Substitutions in an antibody Fv against a Sphingomonas DUF6894 family protein

The target, a DUF6894 family protein from Sphingomonas or possibly one domain of it: MSRYYFHREGAGDTSDPAGAELPDDGAVREWAKREALILGIEQIRQQGRLVLGSRVTVTDEDGAEVARVCVGDAIEVHE

The starting antibody Fv: VH: EVQLVESGGGLVQPGGSLRLSCAASGFTIRVYIIHWVRQAPGKGLEWVASIISTGIPISYADSVKGRFTISADTSKNTAYLQMNSLRAEDTAVYYCARELFERRGETIYFYMAFDYWGQGTLVTVSS VL: DIQMTQSPSSLSASVGDRVTITCRASQSIDDELAWYQQKPGKAPKLLIYSTDTLQSGVPSRFSGSRSGTDFTLTISSLQPEDFATYYCQQAYTYPLTFGQGTKVEIK

Predicted structure:
């Protein structure tokens, strides 16, 4: 279990001051995908649009970037 | 190709219930907006309810608030309209429709107009 | 709620005529207005959105314009396939609302 921070970037930046305790890289990546999807939903509700290049950037306790998920990647349909 | 197919219409007594389905296919994105629009026989169009495809309702017409519930199952690309406490004035053809969106570079814009419609399903509320 | 008032309720016209249909919003809706065509037994078809933007596949004889809260659909030269009912719809705020329709009939 380590603490990771899920920041919103690319369309009005918002830092994540609290973070979440997560057990491994897989859990971090799944949480980041969920946060990117939530970001896209909020953009639709507030602005009537999706900014595909906006993203969730994940940092560890030392501030190092460990993952990045764009809204575009979260909303795409794959075969 | 983009398709919307409604089902679940039929004859029901006043006070009864029906669940309508709207099956969507051919979309290249999974976050979109579905609307229900109805048309009473010989009458105009009336917007009923809207939902974001992930299952988040947006709004309901006042005439149906508290009686109708819009929902979605993202795994099936299907939206639903649960209609309870049905009244004679709910008699209509019910259409589902997709909100128009356009990709312009790295942004998708949503326009609150309806570019794809299903064929409609008839709901008749009568004794 | 924003009321959309269409006029006329119906009109008769001949092939080749210029037809205009007017829709008035009860308050400002910016340019956020759509036009639909509906034939008997069919779902509506989007013609125009954002006042004057033609939907893909819609013939150029259809056009839209605005003066304040008054919106106009124009068919420059009516064709046999254009005999239908036309609806305007404000796309500005919930609840989304339609005009009552204008039936275009063969003279």
């Amino acid at each position: 279990m380590s603490r990771y921070y899920f920041h919103r970037e690319g369309a009005g930046d918002t830092s994540d001051p609290a973070g979440a305790e997560l057990p491994d890289d897989g859990a971090v990546r799944e949480w980041a995908k969920r946060e990117a999807l939530i970001l896209g939903i909020e953009q639709i509700r507030q602005q009537g649009r999706l900014v595909l290049g906006s993203r969730v950037t994940v940092t560890d306790e030392d501030g190092a970037e460990v993952a990045r998920v764009c809204v575009g990647d979260a909303i795409e349909v794959h075969e | 190709e983009v398709q919307l197919v409604e089902s679940g219409g039929g004859l029901v007594q006043p006070g009864g219930s029906l669940r309508l389905s709207c099956a969507a296919s051919g979309f290249t994105i999974r976050v979109y907006i579905i609307h229900w629009v109805r048309q009473a026989p010989g009458k105009g169009l009336e917007w009923v309810a809207s939902i974001i495809s992930t299952g988040i309702p947006i709004s309901y017409a006042d005439s149906v608030k508290g009686r109708f519930t819009i929902s979605a199952d993202t795994s099936k690309n299907t939206a639903y309209l649960q209609m309870n406490s049905l009244r004679a004035e709910d008699t209509a053809v019910y259409y589902c429709a997709r909100e128009l969106f356009e990709r312009r570079g790295e942004t998708i814009y949503f326009y609150m107009a309806f570019d794809y419609w299903g064929q409609g399903t008839l709901v008749t509320v009568s004794s | 709620d924003i009321q959309m008032t269409q006029s006329p309720s119906s009109l008769s016209a001949s092939v080749g005529d210029r037809v205009t249909i007017t829709c008035r919003a009860s308050q400002s809706i910016d340019d956020e207005l759509a036009w639909y065509q509906q034939k008997p037994g069919k779902a509506p078809k989007l013609l125009i959105y954002s006042t004057d933007t033609l939907q893909s596949g819609v013939p150029s004889r259809f056009s839209g314009s605005r003066s304040g809260t008054d919106f106009t659909l124009t068919i420059s030269s009516l064709q046999p396939e254009d005999f239908a009912t036309y609806y305007c719809q404000q796309a500005y705020t919930y609840p989304l609302t339609f005009g009552q329709g204008t039936k275009v009939e063969i003279k």

The site combines a helix carrying target Ile41, Ile44 and Arg45, a stretch from Gly48 to Leu52 that includes a short strand, and helical Ala74 and Ile75 near the C-terminus. At the start, heavy-chain CDR-H1 rests against Ile75 and Ile44, CDR-H2 covers Ile41 and Arg45, and CDR-H3 runs along the strand, forming backbone hydrogen bonds. Numbering is sequential along each chain, with no antibody scheme applied. Every structure and effect described here comes from a computer model's assessment of the interface, and none is measured.

Step 1. Heavy-chain Tyr109Asp, in CDR-H3, is predicted to bind better than the starting design. The tyrosine lies against target Arg49, and the aspartate keeps that contact while adding a salt bridge. Pairing opposite charges probably explains the gain, which comes even though heavy-chain Thr107 loses touch with the same arginine. Asp109 is carried forward.

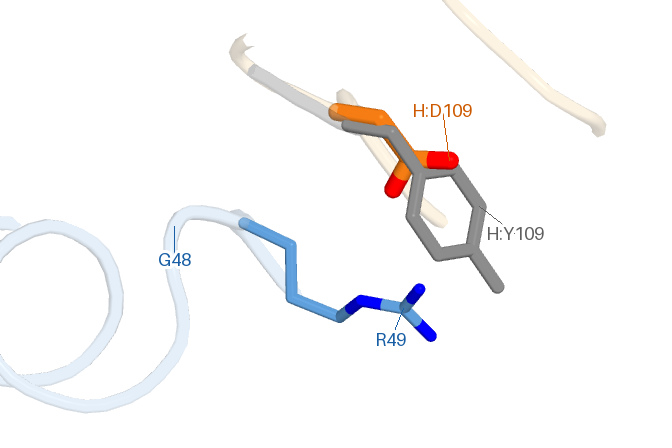
Heavy-chain Tyr109Asp beside target Gly48 and Arg49, with the old side chain in gray, the new one in orange and target residues in blue. Dashes in these pictures mark polar contacts in a single prediction; some don't hold up in repeat predictions, and the text doesn't count them.

Step 2. Next door, heavy-chain Phe110Ile is predicted to bind far more weakly than the best design so far. The phenylalanine sits against target Ile44, Gly48 and Leu50. Isoleucine keeps the backbone hydrogen bond to Gly48 but trades Leu50 for Arg49, and heavy-chain Arg103 comes away from target Leu52. A shorter, branched side chain apparently cannot span the hydrophobic surface between helix and strand, so Phe110 stays.

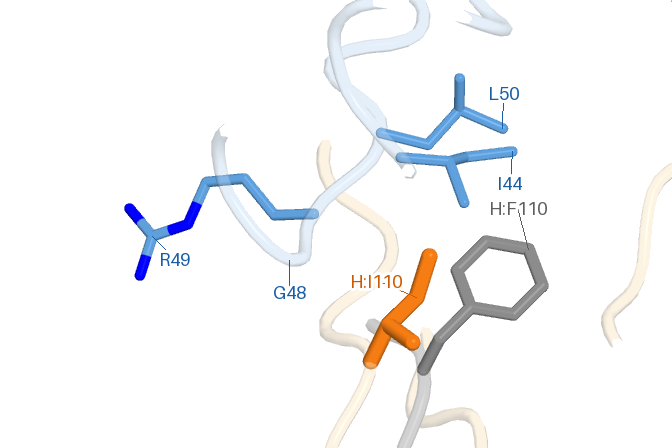
Heavy-chain Phe110Ile with target Ile44, Gly48, Arg49 and Leu50.

Step 3. Heavy-chain Ile108Val, also in CDR-H3, is predicted to be neutral. Both residues touch target Leu50 and Leu52 and form a backbone hydrogen bond with Leu50. Both are also beta-branched, which suits an extended backbone, and the extra carbon of isoleucine seems to add little. With nothing gained, Ile108 remains.

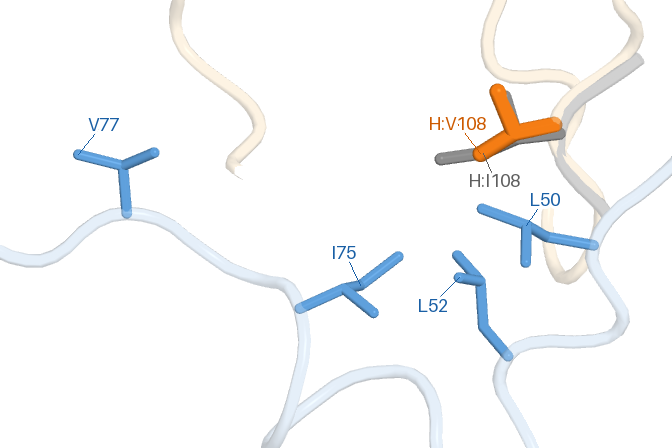
Heavy-chain Ile108Val with target Leu50, Leu52, Ile75 and Val77.

Step 4. Together, heavy-chain Ile29Val and Arg103Lys are predicted to bind worse. In CDR-H1, Ile29 only grazes target Ile75, Glu76 and Val77, and valine makes no consistent contact. In CDR-H3, Arg103 leans on target Leu52 and forms a salt bridge with Glu79, whereas lysine just brushes Leu52 and loses the bridge despite its positive charge. Either shortening could be responsible, and neither is kept.

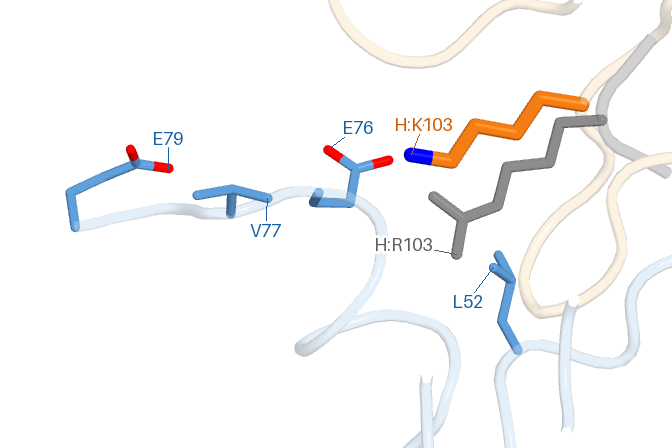
Heavy-chain Arg103Lys with target Leu52, Glu76, Val77 and Glu79.

Step 5. The pair of heavy-chain Arg30Trp and Ile108Met is predicted to be deleterious. Arg30, in CDR-H1, hydrogen bonds to the backbone of target Ala74 and pairs its own backbone with that of Ile75. Tryptophan spreads over Leu37, Ile75, Glu76 and Val77 and bonds to the Ile75 backbone, but gives up the original hydrogen bonds. Methionine preserves the contacts of Ile108. The lost bonds may matter, though we cannot separate the two substitutions, and both are dropped.

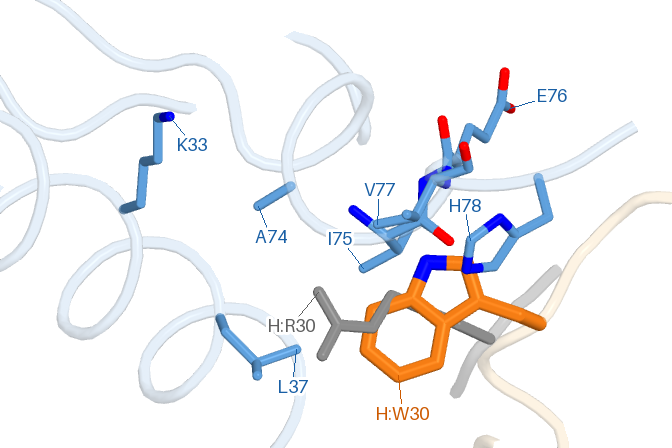
Heavy-chain Arg30Trp with target residues including Leu37, Ala74, Ile75, Glu76 and Val77.

Step 6. With heavy-chain Asp109Pro, the antibody is predicted to bind much worse. The model cannot place this variant reliably, so we have no new contacts to read. Proline has no charge to offer target Arg49, and its ring may distort the backbone between heavy-chain residues 108 and 110, which both hydrogen bond to the target. Asp109 is retained.

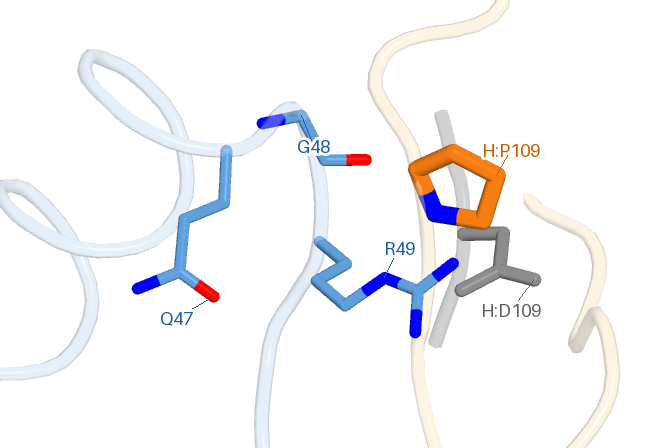
Heavy-chain Asp109Pro, laid onto the earlier design's pose, with target Gln47, Gly48 and Arg49.

Step 7. Heavy-chain Val31Leu, in CDR-H1, is predicted to be strongly deleterious. Valine nestles against target Ile44 and Ile75, while leucine leaves both and meets Glu76 instead. Heavy-chain Ile52 picks up Ile75, but Arg103 loses target Leu52. The likely lesson is that this hydrophobic spot fits a compact side chain, and even one more carbon can upset it. Val31 stays.

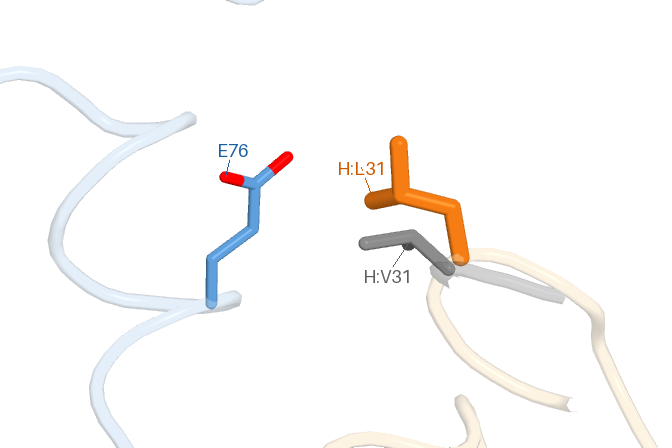
Heavy-chain Val31Leu near target Glu76, with the old binder laid onto the new pose.

Step 8. In CDR-H2, heavy-chain Ile52Tyr is predicted to bind much more weakly. Isoleucine contacts target Ile41 and Arg45, whereas tyrosine reaches across Ile41, Ile44 and Ile75. Light-chain Tyr94 now meets Arg45, but heavy-chain Val31 loses target Ile75 and Arg103 loses Leu52. The ring seems to intrude on surface that Val31 already covers, so the design keeps its isoleucine.

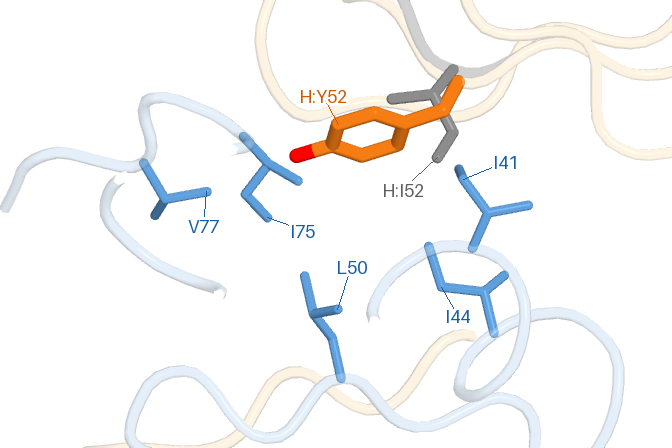
Heavy-chain Ile52Tyr with target Ile41, Ile44, Leu50, Ile75 and Val77, with the old binder laid onto the new pose.

Step 9. Heavy-chain Phe110Val is predicted to bind worse. Valine holds on to target Ile44 and the Gly48 backbone but, like isoleucine, misses Leu50. Heavy-chain Val31 also loses target Ile75, while heavy-chain Ile58 and light-chain Tyr94 find Ile41 and Arg45, respectively. Reaching Leu50 again looks important, although the contacts do not clearly explain why valine costs less than isoleucine. Phe110 remains.

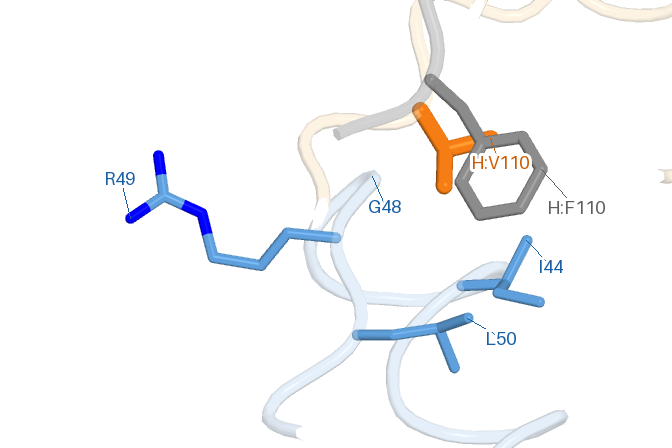
Heavy-chain Phe110Val with target Ile44, Gly48, Arg49 and Leu50.

Step 10. Heavy-chain Phe27Gln, in CDR-H1, is predicted to be beneficial. The phenylalanine has no lasting contact with the target, and glutamine only skims Val77. Heavy-chain Thr107 returns to target Arg49, but it does so in several unsuccessful variants too. The contacts therefore leave the gain unexplained, and an effect on loop shape is only a guess. Gln27 joins Asp109 in the best design so far.

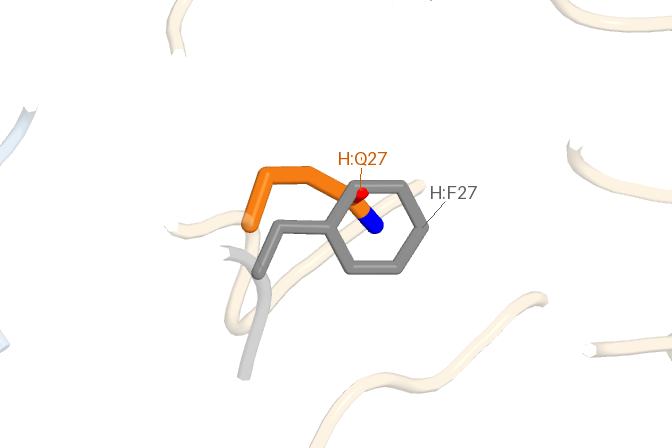
Heavy-chain Phe27Gln, with no target residue close enough to be drawn.

Step 11. Combining heavy-chain Ile52Arg with Asp109Thr gives a design predicted to bind far worse. No dependable pose emerges. The first substitution puts a positive charge where isoleucine touched target Arg45, and the second removes the charge that paired with Arg49. Both are plausible liabilities on an arginine-bearing surface, but neither is tested alone, and both are discarded.

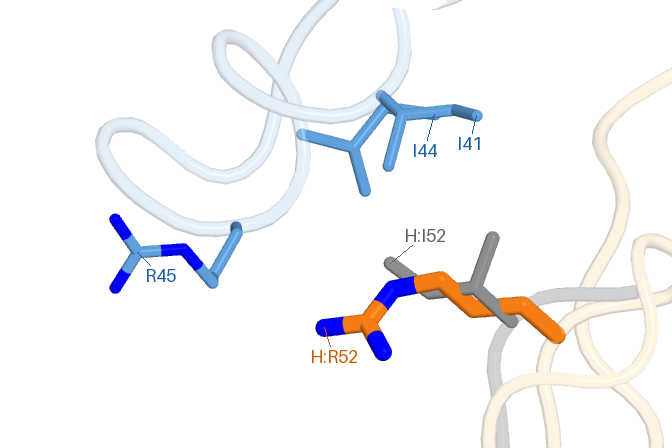
Heavy-chain Ile52Arg with target Ile41, Ile44 and Arg45.

Step 12. Heavy-chain Asp109Leu is predicted to be highly deleterious. Leucine cannot form the salt bridge and hardly reaches target Gly48 and Arg49. The antibody shifts, with CDR-H2 gaining contacts along the helix while heavy-chain Arg30 loses its hydrogen bonds to target Ala74 and Ile75 and Val31 loses Ile44. Engaging Arg49, as tyrosine does and aspartate does with added charge pairing, may help hold the whole pose. Asp109 stays.

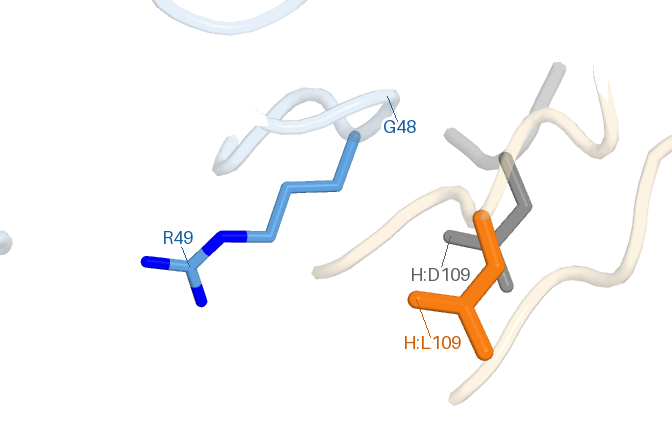
Heavy-chain Asp109Leu with target Gly48 and Arg49.

Step 13. Heavy-chain Arg30Lys is predicted to bind about as well as the best design so far. Lysine still lies against target Ile75 and keeps the backbone pairing with it. It gains Glu76 but lets go of Leu37, Val77 and the hydrogen bond to Ala74. That bond thus appears dispensable, and the backbone pairing, absent in the tryptophan variant, may count for more. Arg30 is left in place.

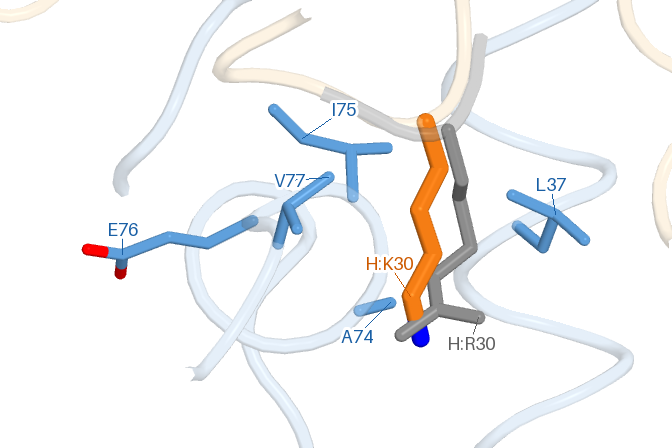
Heavy-chain Arg30Lys with target Leu37, Ala74, Ile75, Glu76 and Val77.

Step 14. With heavy-chain Ile56Gln and Gly105Leu, the design is predicted to bind more tightly. In CDR-H2, residue 56 moves its contact from target Arg45 to Ile41, and neighboring Pro57 gains a hydrogen bond to Arg45 through its backbone. In CDR-H3, leucine makes only glancing contact with target Leu52, as glycine did, and heavy-chain Arg103 leaves that residue. The new hydrogen bond could explain the gain, but we cannot credit either substitution alone. Both are carried forward.

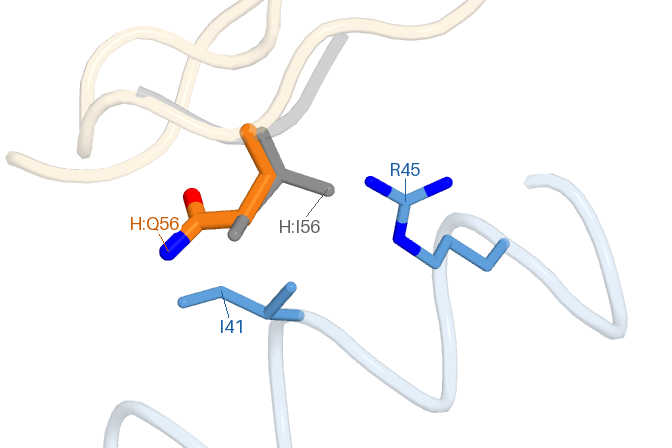
Heavy-chain Ile56Gln with target Ile41 and Arg45.

Step 15. Heavy-chain Phe110Ile, now on this updated design, is predicted to bind far worse. Isoleucine retains the backbone bond to target Gly48, but where the ring covered Ile44, Gly48 and Leu50, it packs only against Ile44. Backbone pairing seems insufficient without the ring's reach, and Phe110 is kept.

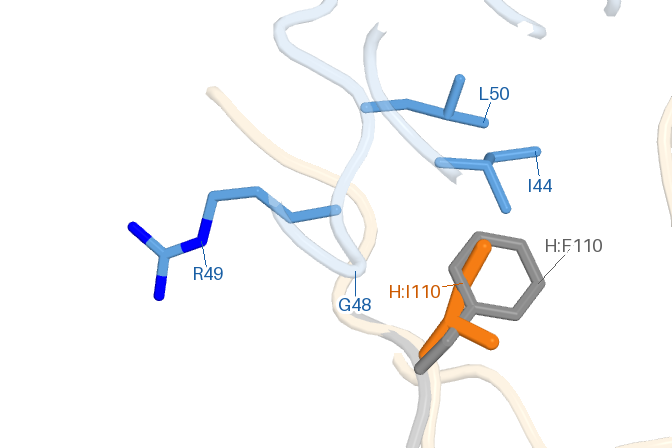
Heavy-chain Phe110Ile in the updated design, with target Ile44, Gly48, Arg49 and Leu50.

The best design overall comes from step 14 and carries heavy-chain Phe27Gln, Ile56Gln, Gly105Leu and Tyr109Asp. It is predicted to bind far better than the start, with a confidently modelled interface.

Its sequence: VH: EVQLVESGGGLVQPGGSLRLSCAASGQTIRVYIIHWVRQAPGKGLEWVASIISTGQPISYADSVKGRFTISADTSKNTAYLQMNSLRAEDTAVYYCARELFERRLETIDFYMAFDYWGQGTLVTVSS VL: DIQMTQSPSSLSASVGDRVTITCRASQSIDDELAWYQQKPGKAPKLLIYSTDTLQSGVPSRFSGSRSGTDFTLTISSLQPEDFATYYCQQAYTYPLTFGQGTKVEIK

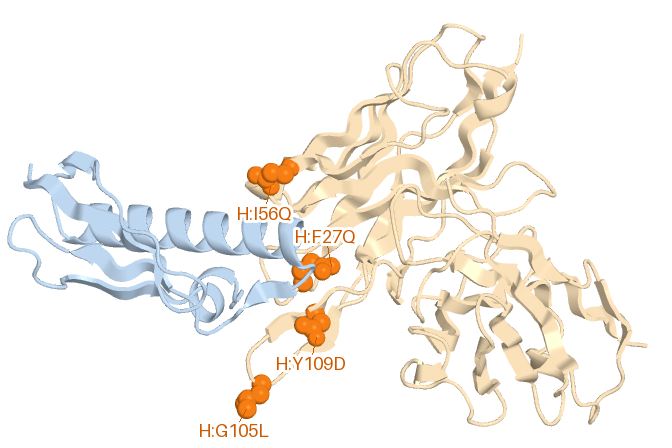
The whole final complex, with the target in pale blue, the binder in pale orange and the side chains that differ from the start as orange spheres.

So what does this target want? The predictions favor a CDR-H3 that pairs its backbone with target Gly48, Leu50 and Leu52. Along that loop, they favor isoleucine or valine at heavy-chain 108, aspartate at 109 facing target Arg49, and phenylalanine at 110 bridging target Ile44 and Leu50.

In CDR-H1, they favor compact Val31 against target Ile44 and Ile75, and arginine or lysine at 30, with its backbone bonded to Ile75. In the final model, heavy-chain Thr28 extends that pairing to target Val77, Arg103 forms a salt bridge with Glu76, and Thr54 and Gln56 cover Ile41. Heavy-chain Gln27 is favored for unclear reasons, and Gln56 and Leu105 are supported only as a pair.

The predictions argue against small branched side chains at heavy-chain 110, proline or leucine at 109, and added bulk such as leucine at 31 or tyrosine at 52.